User: How does a small protein grip a mostly helical surface that mixes a bulky tryptophan, small alanines and charged side chains? That is the problem posed by this site on an antibiotic biosynthesis monooxygenase from Actinomycetes.

The target: MTVIYRVDKFVVPEQARDQFWTNVRWTHSVLRSQPGFLDDVLLEKQSGPGRFNIVTIVRWSSTDDLTAAGTAVEKAHHAAAFQPAEFFRSAGIEADLGNYIAAQP

The starting 80-residue minibinder: MNEEKLRAILRILKIPIKRGFPPVLKRMLEIAEVISEEELERYVERFKNAKTEEEFFKVLNELFEEYLEKLEEKEEEEEQ

Folding the sequences together gives this model.
Amino acid sequence: MTVIYRVDKFVVPEQARDQFWTNVRWTHSVLRSQPGFLDDVLLEKQSGPGRFNIVTIVRWSSTDDLTAAGTAVEKAHHAAAFQPAEFFRSAGIEADLGNYIAAQP
Amino acid sequence: MNEEKLRAILRILKIPIKRGFPPVLKRMLEIAEVISEEELERYVERFKNAKTEEEFFKVLNELFEEYLEKLEEKEEEEEQ
């Protein structure tokens, strides 16, 4: 089993903070119901010079489970008429998305 | 759309607004076209009884899943 780390990094302006977190909590409620979900961590920058102020991490038991969960989230967003890319653009939110595995340096 | 369905939709929308979830009135009107008044009233009761955000999201997600299922059934019928 190779655990997949979905790591999302965001620059979220203060005025968008509450709406952003509401949408994240809702999206993560969908993720938690999916096969292969292991856990999630929601982080807000406490200190440091980096530009990202919010990071979310979700661990998946496989790439297939990650992909299926992405489809489930897309369906949930569609049903709610929520367009995350348009929300990010209008609210000035920057996102850096990636899937990672544990490194063996 | 009849008046009772509209009132059910407005009651449903009130709860997401209080929790900071953006209202989607247009989507709720579309939901009312494919979900019966009786089913909408059952969702109203479930939203009222949702005491935690997790319970609220569970009900909300189930409503949207039913909407998509009903919409797919309607579109299949119209293609025939």
């Amino acid at each position: 089993m190779t655990v997949i780390y979905r790591v999302d990094k965001f620059v979220v302006p203060e005025q968008a903070r509450d709406q952003f977190w509401t949408n994240v909590r809702w999206t993560h409620s969908v993720l938690r119901s999916q096969p292969g979900f292991l856990d999630d961590v929601l982080l807000e920058k406490q200190s440091g010079p980096g530009r990202f102020n919010i990071v979310t991490i979700v661990r998946w038991s496989s790439t297939d489970d990650l992909t299926a969960a992405g489809t489930a989230v897309e369906k949930a967003h569609h049903a709610a008429a929520f367009q995350p890319a348009e929300f990010f653009r209008s609210a000035g939110i920057e996102a850096d998305l990636g899937n990672y595995i544990a490194a063996q340096p | 759309m009849n008046e009772e369905k509209l009132r059910a939709i407005l009651r449903i929308l009130k709860i997401p607004i209080k929790r900071g979830f953006p209202p989607v009135l247009k989507r709720m009107l579309e939901i009312a076209e494919v979900i019966s008044e009786e089913e909408l009233e059952r969702y109203v009761e479930r939203f009222k009884n949702a005491k935690t955000e997790e319970e609220f999201f569970k009900v909300l997600n189930e409503l949207f899943e039913e909407y998509l299922e009903k919409l797919e059934e309607k579109e299949e019928e119209e293609e025939q």

Advisor: It has to fit an uneven nonpolar surface while satisfying any polar groups it buries. All structures and binding effects discussed here are computed predictions, not measurements.

User: Binder Asn61, in helix 4, hydrogen-bonds to target Trp26 and Ser29. Is the Asn61Glu variant a stronger binder than its parent, the best design so far?

Advisor: No, it is predicted to be far weaker, with no reliable bound arrangement. Glutamate is longer, charged and lacks the amide's hydrogen-bond donor, so it may not suit those partners.

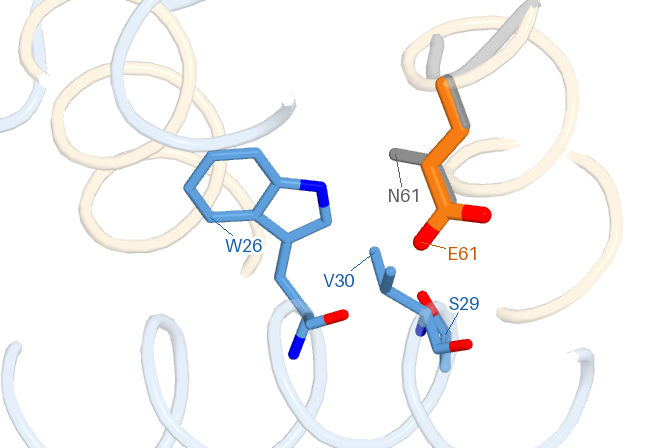
Asn61Glu is overlaid on the parent's pose, with the old side chain gray, the new one orange, and target Trp26, Ser29 and Val30 blue. In every panel, a dashed line is a polar contact in that particular model; the discussion ignores those that don't recur across predictions.

User: Say we put Asn61Leu at that hydrogen-bonding position. Gain, loss or no real change?

Advisor: A large predicted loss, and the binder's placement is uncertain. Leucine is close in size but cannot make those bonds, which suggests that filling the space is insufficient.

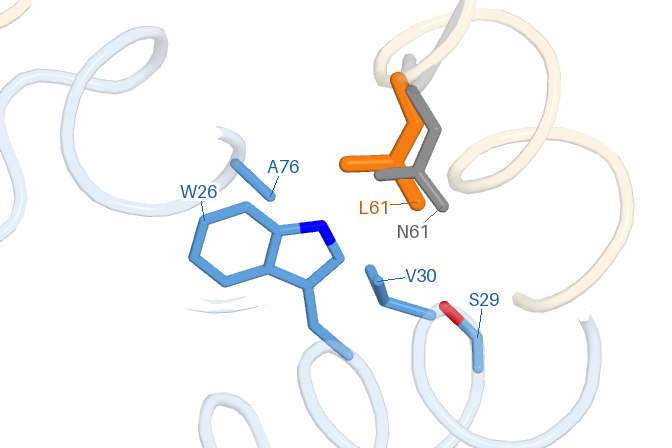
Asn61Leu is overlaid on the parent's pose beside target Trp26, Ser29, Val30 and Ala76.

User: Is Asn61Phe, offering the same target residues an aromatic ring, going to bind worse?

Advisor: Yes, far worse in the prediction, with no dependable complex. The ring probably adds crowding to the loss of hydrogen bonds.

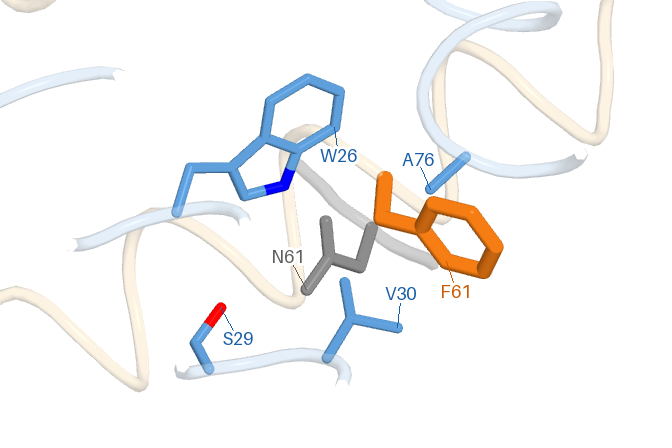
Asn61Phe appears with target Trp26, Ser29, Val30 and Ala76.

User: Binder Phe57, in helix 4, rests against target Arg25, Trp26 and Ser29. Say whether Phe57Ile raises binding.

Advisor: It doesn't; predicted binding falls sharply, leaving the contacts unresolved. Branched isoleucine likely covers that patch less well than a flat ring.

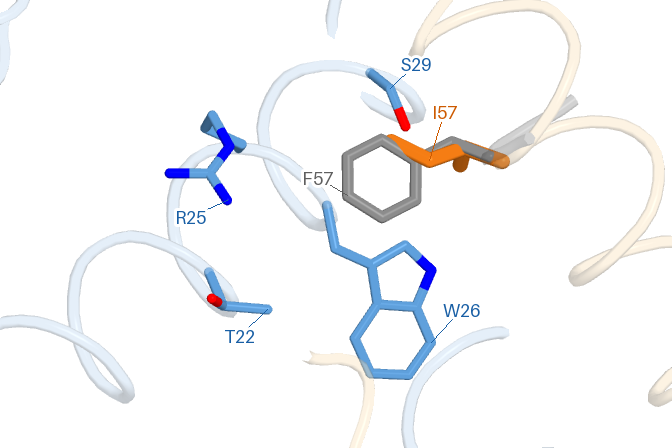
Phe57Ile is shown with target Thr22, Arg25, Trp26 and Ser29.

User: Val24, in a binder loop, touches target Ala81. Could Val24Asp boost affinity?

Advisor: Yes, a large boost is predicted, and this variant becomes the parent. Asp24 has no steady target contact in this round, while binder Phe21 gains one with target Asn23. These contacts don't readily explain so large a gain.

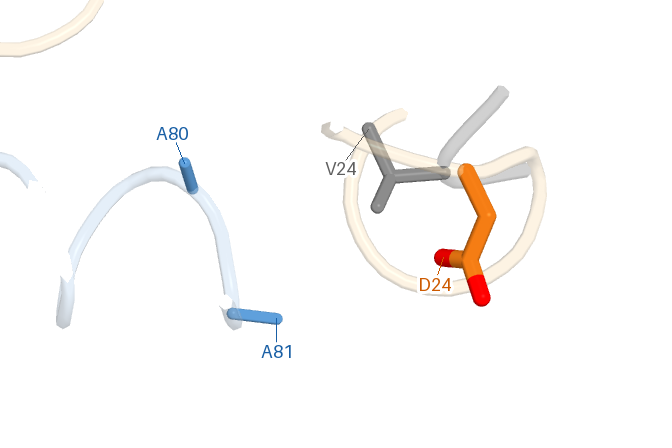
Val24Asp is drawn with target Ala80 and Ala81.

User: Binder Arg27, in helix 2, hydrogen-bonds to the backbone of target His78 and Ala79 and touches Ala79 and Ala81. In binder helix 4, Phe57 covers the target's Trp26 patch, and Leu68 meets target Lys75 and Ala79. Is Arg27His/Phe57Leu/Leu68Ile likely to hurt?

Advisor: Yes, it is predicted to hurt badly. His27 touches target Ala80 and Ala81 but bonds only to Ala79's backbone. Leu57 loses target Arg25, and Ile68 loses target Lys75. Reduced reach may be the theme, though no substitution can be blamed alone.

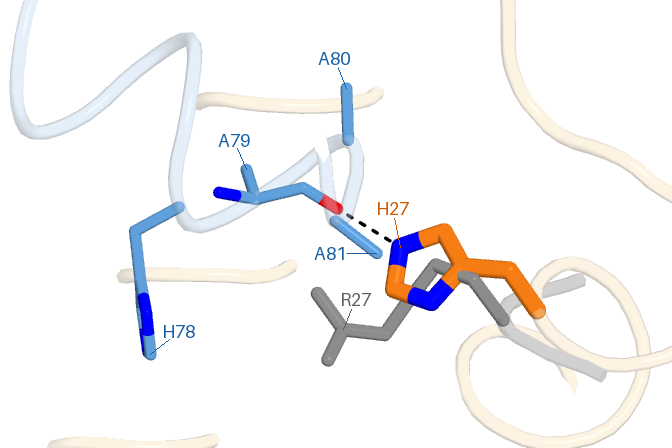
Arg27His appears with target His78, Ala79, Ala80 and Ala81.

User: Arg27Met/Ile31Met/Phe57Glu replaces the same arginine and ring, plus binder Ile31 in helix 2, which grazes target Ala79. Is it stronger than the parent?

Advisor: No, it is computed to be much weaker, without a trustworthy pose. Methionine cannot reproduce arginine's hydrogen bonds, and glutamate puts charge where a ring sat; either could contribute.

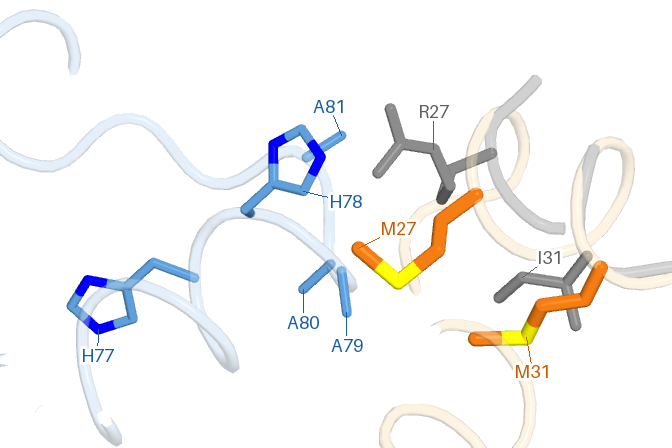
Arg27Met and Ile31Met are overlaid on the parent's pose near target His77 through Ala81.

User: Binder loop residue Phe21 contacts target Thr22, Asn23 and Trp26, sharing that tryptophan with binder Phe57. Binder Tyr67, in helix 4, touches target Ala79. Does Phe21Val/Phe57Val/Tyr67Leu bring gain, loss or no real change?

Advisor: A large modelled loss, with no clear docking position. Removing three rings together probably strips away too much packing surface.

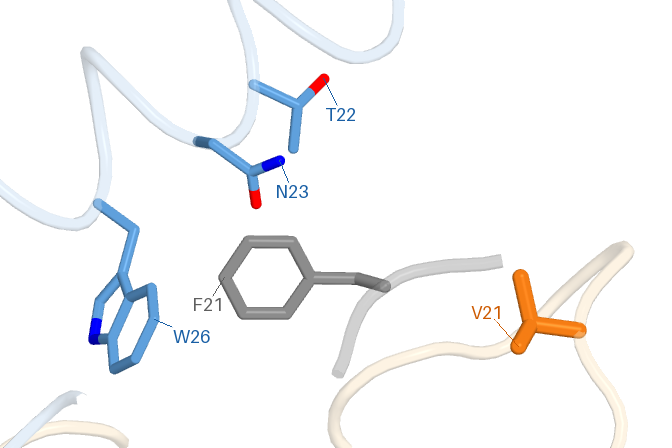
Phe21Val is overlaid on the parent's pose beside target Thr22, Asn23 and Trp26.

User: With Asp24 in the parent, is Asn61Leu, replacing the partner of target Trp26 and Ser29, going to bind worse?

Advisor: Yes, it is again predicted to be far worse and cannot be placed reliably. The loop substitution apparently doesn't compensate for the missing hydrogen bonds.

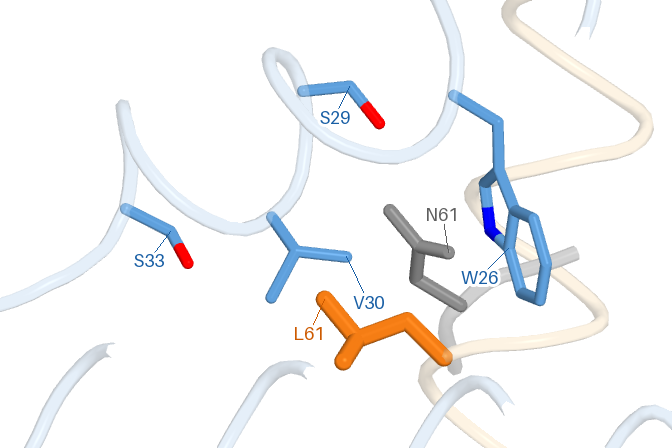
Asn61Leu is shown with target Trp26, Ser29, Val30 and Ser33.

User: Binder loop residue Pro22 touches target Phe82. In helix 4, binder Phe64 spans target Trp26, Ala79 and Ala80, and Tyr67 meets that same Ala79. Say whether Pro22Ala/Phe64Met/Tyr67Leu raises binding.

Advisor: It doesn't; computed binding drops steeply, and no convincing complex emerges. Losing the ring that bridges two stretches of the target may matter, but this round doesn't isolate it.

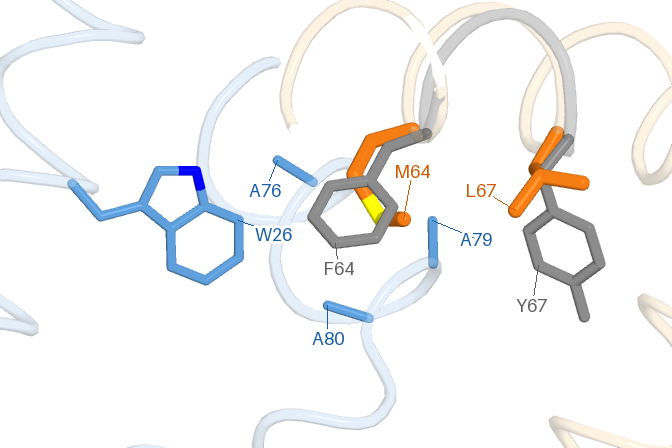
Phe64Met and Tyr67Leu appear with target Trp26, Ala76, Ala79 and Ala80.

User: Binder loop residue Gly20 has no stable target contact, whereas Tyr67 and Leu68 together cover target Ala79 and Lys75. Could Gly20Leu/Tyr67Leu/Leu68Gln boost affinity?

Advisor: No, it is expected to reduce it greatly, and the bound geometry is uncertain. Replacing glycine might strain the loop, while the other substitutions might erode nonpolar packing.

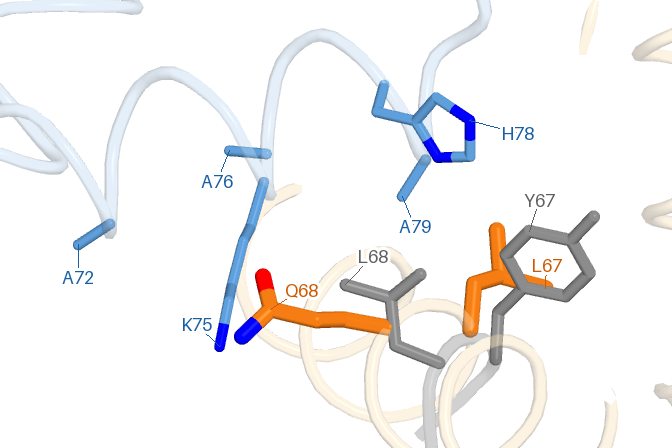
Leu68Gln and Tyr67Leu are drawn with target Lys75, Ala76, His78 and Ala79.

User: Binder Glu79, at the end of helix 4, makes no lasting target contact. Is Glu79Gln likely to hurt?

Advisor: No, predicted binding stays about the same, and the parent is retained. Gln79 is also out of contact, which probably explains the tolerance. Binder Phe21 loses target Asn23 without evident cost.

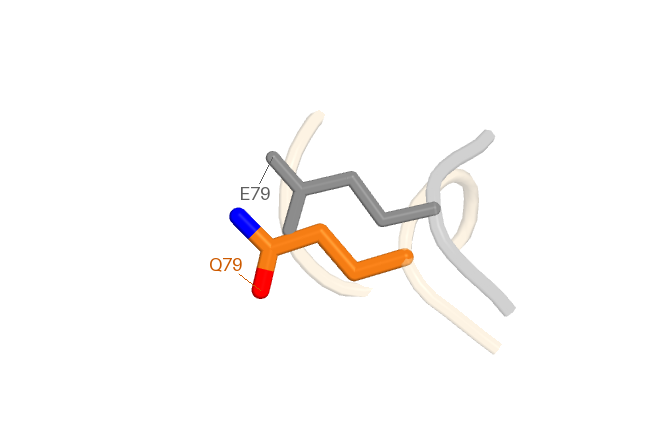
Glu79Gln is shown with no target residue near enough to draw.

User: Binder Glu53, in helix 4, forms a salt bridge with target Arg25. Pro22Leu/Glu53Arg/Asn61Phe replaces it along with the partners of target Phe82, Trp26 and Ser29. Is this a stronger binder?

Advisor: No, it is predicted to be far weaker, with no settled pose. Arg53 may repel target Arg25, and Asn61Phe was already strongly disfavored alone.

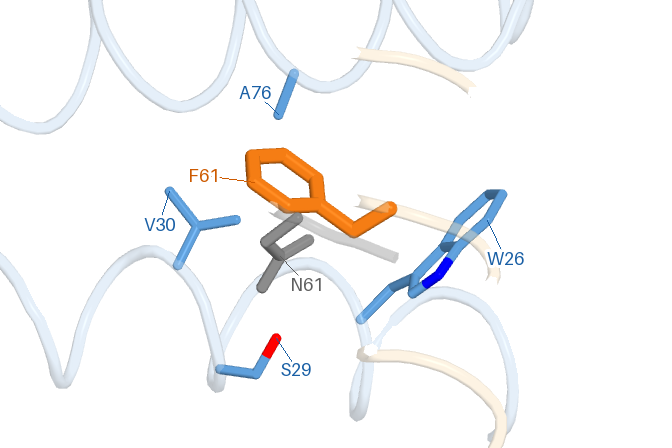
Asn61Phe is drawn beside target Trp26, Ser29, Val30 and Ala76.

User: Say Phe57Trp enlarges the ring lying on target Arg25, Trp26 and Ser29. Gain, loss or no real change?

Advisor: A predicted loss, though milder than with isoleucine. Trp57 keeps those contacts and adds target Thr22. An aromatic ring seems to suit the patch, but the larger one may fit less comfortably.

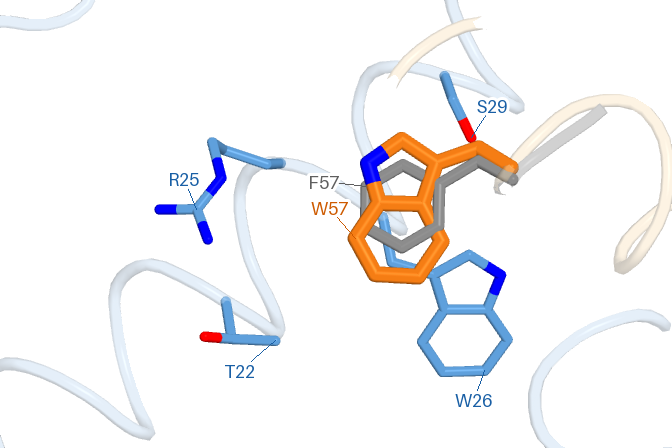
Phe57Trp appears with target Thr22, Arg25, Trp26 and Ser29.

User: Binder Leu63, in helix 4, has no steady target contact, unlike Pro22 on target Phe82 and Asn61 on target Trp26 and Ser29. Is Pro22Leu/Asn61Leu/Leu63Phe going to bind worse?

Advisor: Yes, far worse as modelled. Leu22 and Phe63 make no consistent target contact, and Leu61 touches target Ala76. The lost hydrogen bonds probably outweigh a new salt bridge from binder Glu54 to target Arg32.

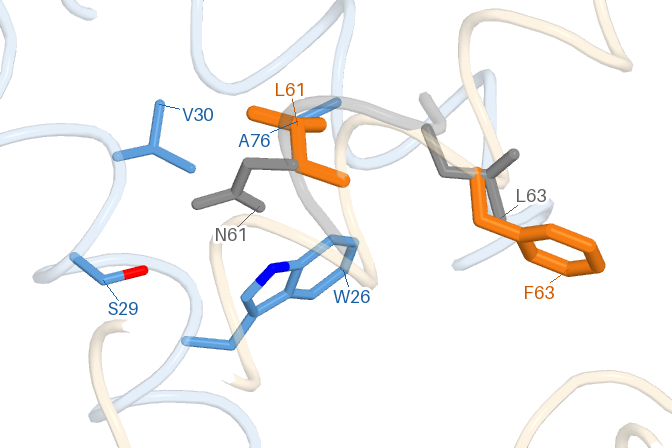
Asn61Leu and Leu63Phe are shown with target Trp26, Ser29, Val30 and Ala76.

User: The binder's terminal Met1 and helical Leu63 lack steady target contacts, while its Pro22 meets target Phe82. Say whether Met1Leu/Pro22Lys/Leu63Phe raises binding.

Advisor: It does in the prediction, and this becomes the parent. Lys22 lies against target Gln19 and hydrogen-bonds to it, while binder Leu60 gains contact with target Trp26. Leu1 and Phe63 make no steady target contact. Lysine's long reach and polar tip offer a plausible explanation, but its contribution isn't isolated.

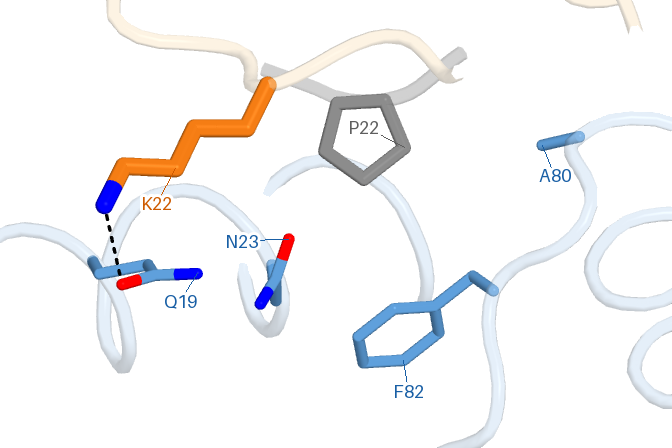
Pro22Lys appears with target Gln19, Asn23, Ala80 and Phe82.

User: Binder Ile17, in helix 1, lacks a steady target contact, Asn61 bonds to target Trp26 and Ser29, and Leu68 meets target Lys75 and Ala79. Is Ile17Leu/Asn61Leu/Leu68Ala likely to hurt?

Advisor: Yes, the predicted damage is large. Leu17 remains unengaged, Leu61 touches target Ala76, and Ala68 retains only target Ala79. Binder Lys22, Leu60 and Tyr67 also lose packing, suggesting that the disturbance spreads across the interface.

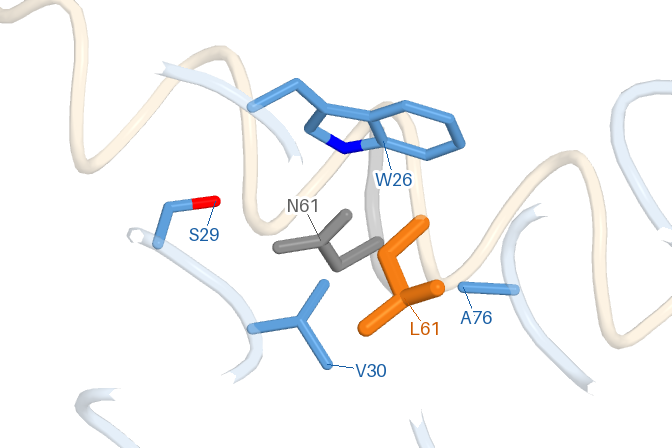
Asn61Leu is drawn with target Trp26, Ser29, Val30 and Ala76.

User: In binder helix 4, Leu60 and Asn61 both engage target Trp26, while Glu65 has no regular target partner. Is Leu60Val/Asn61Leu/Glu65Met stronger than the parent?

Advisor: No, it is predicted to be far weaker, with no credible placement. Asn61Leu could account for that alone, so the other substitutions are hard to judge.

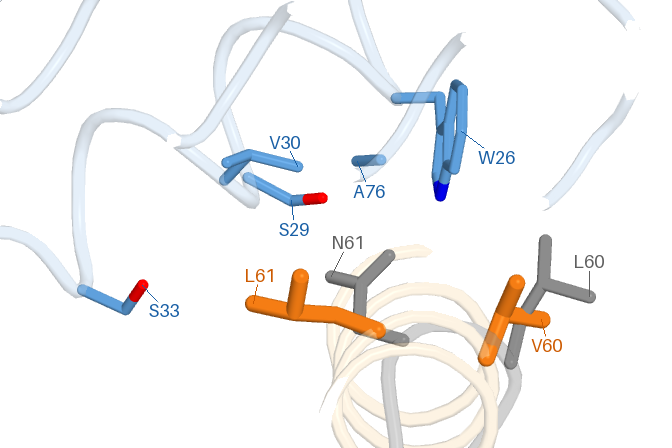
Asn61Leu and Leu60Val appear with target Trp26, Ser29, Val30, Ser33 and Ala76.

User: Which design comes out best, and what does this target want?

Advisor: The best carries Met1Leu/Pro22Lys/Val24Asp/Leu63Phe and is predicted to bind far better than the start. Its interface is confidently modelled, with Asp24 now touching target Ala81.

Its sequence: LNEEKLRAILRILKIPIKRGFKPDLKRMLEIAEVISEEELERYVERFKNAKTEEEFFKVLNEFFEEYLEKLEEKEEEEEQ

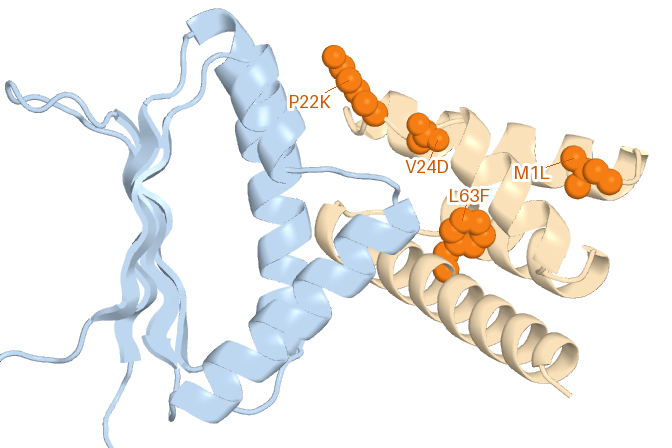
The final complex shows the target in pale blue and the binder in pale orange, with side chains that differ from the start as orange spheres.

The predictions favor a binder that surrounds target Trp26 with nonpolar side chains (Phe21, Phe57, Leu60 and Phe64) while a small amide, Asn61, hydrogen-bonds to it and to target Ser29. Single substitutions support keeping Asn61 and Phe57 and placing aspartate at binder position 24, although the reason for that last preference is unclear.

Support for the rest comes from combined substitutions and is less direct. It favors binder Arg27 reaching the backbone of target His78 and Ala79, acidic Glu53 opposite target Arg25, bulky Tyr67 and Leu68 over target Ala79, and Lys22 reaching target Gln19. The predictions argue against acidic or hydrophobic replacements for Asn61, against shrinking or enlarging Phe57, and against trimming several packing residues at once.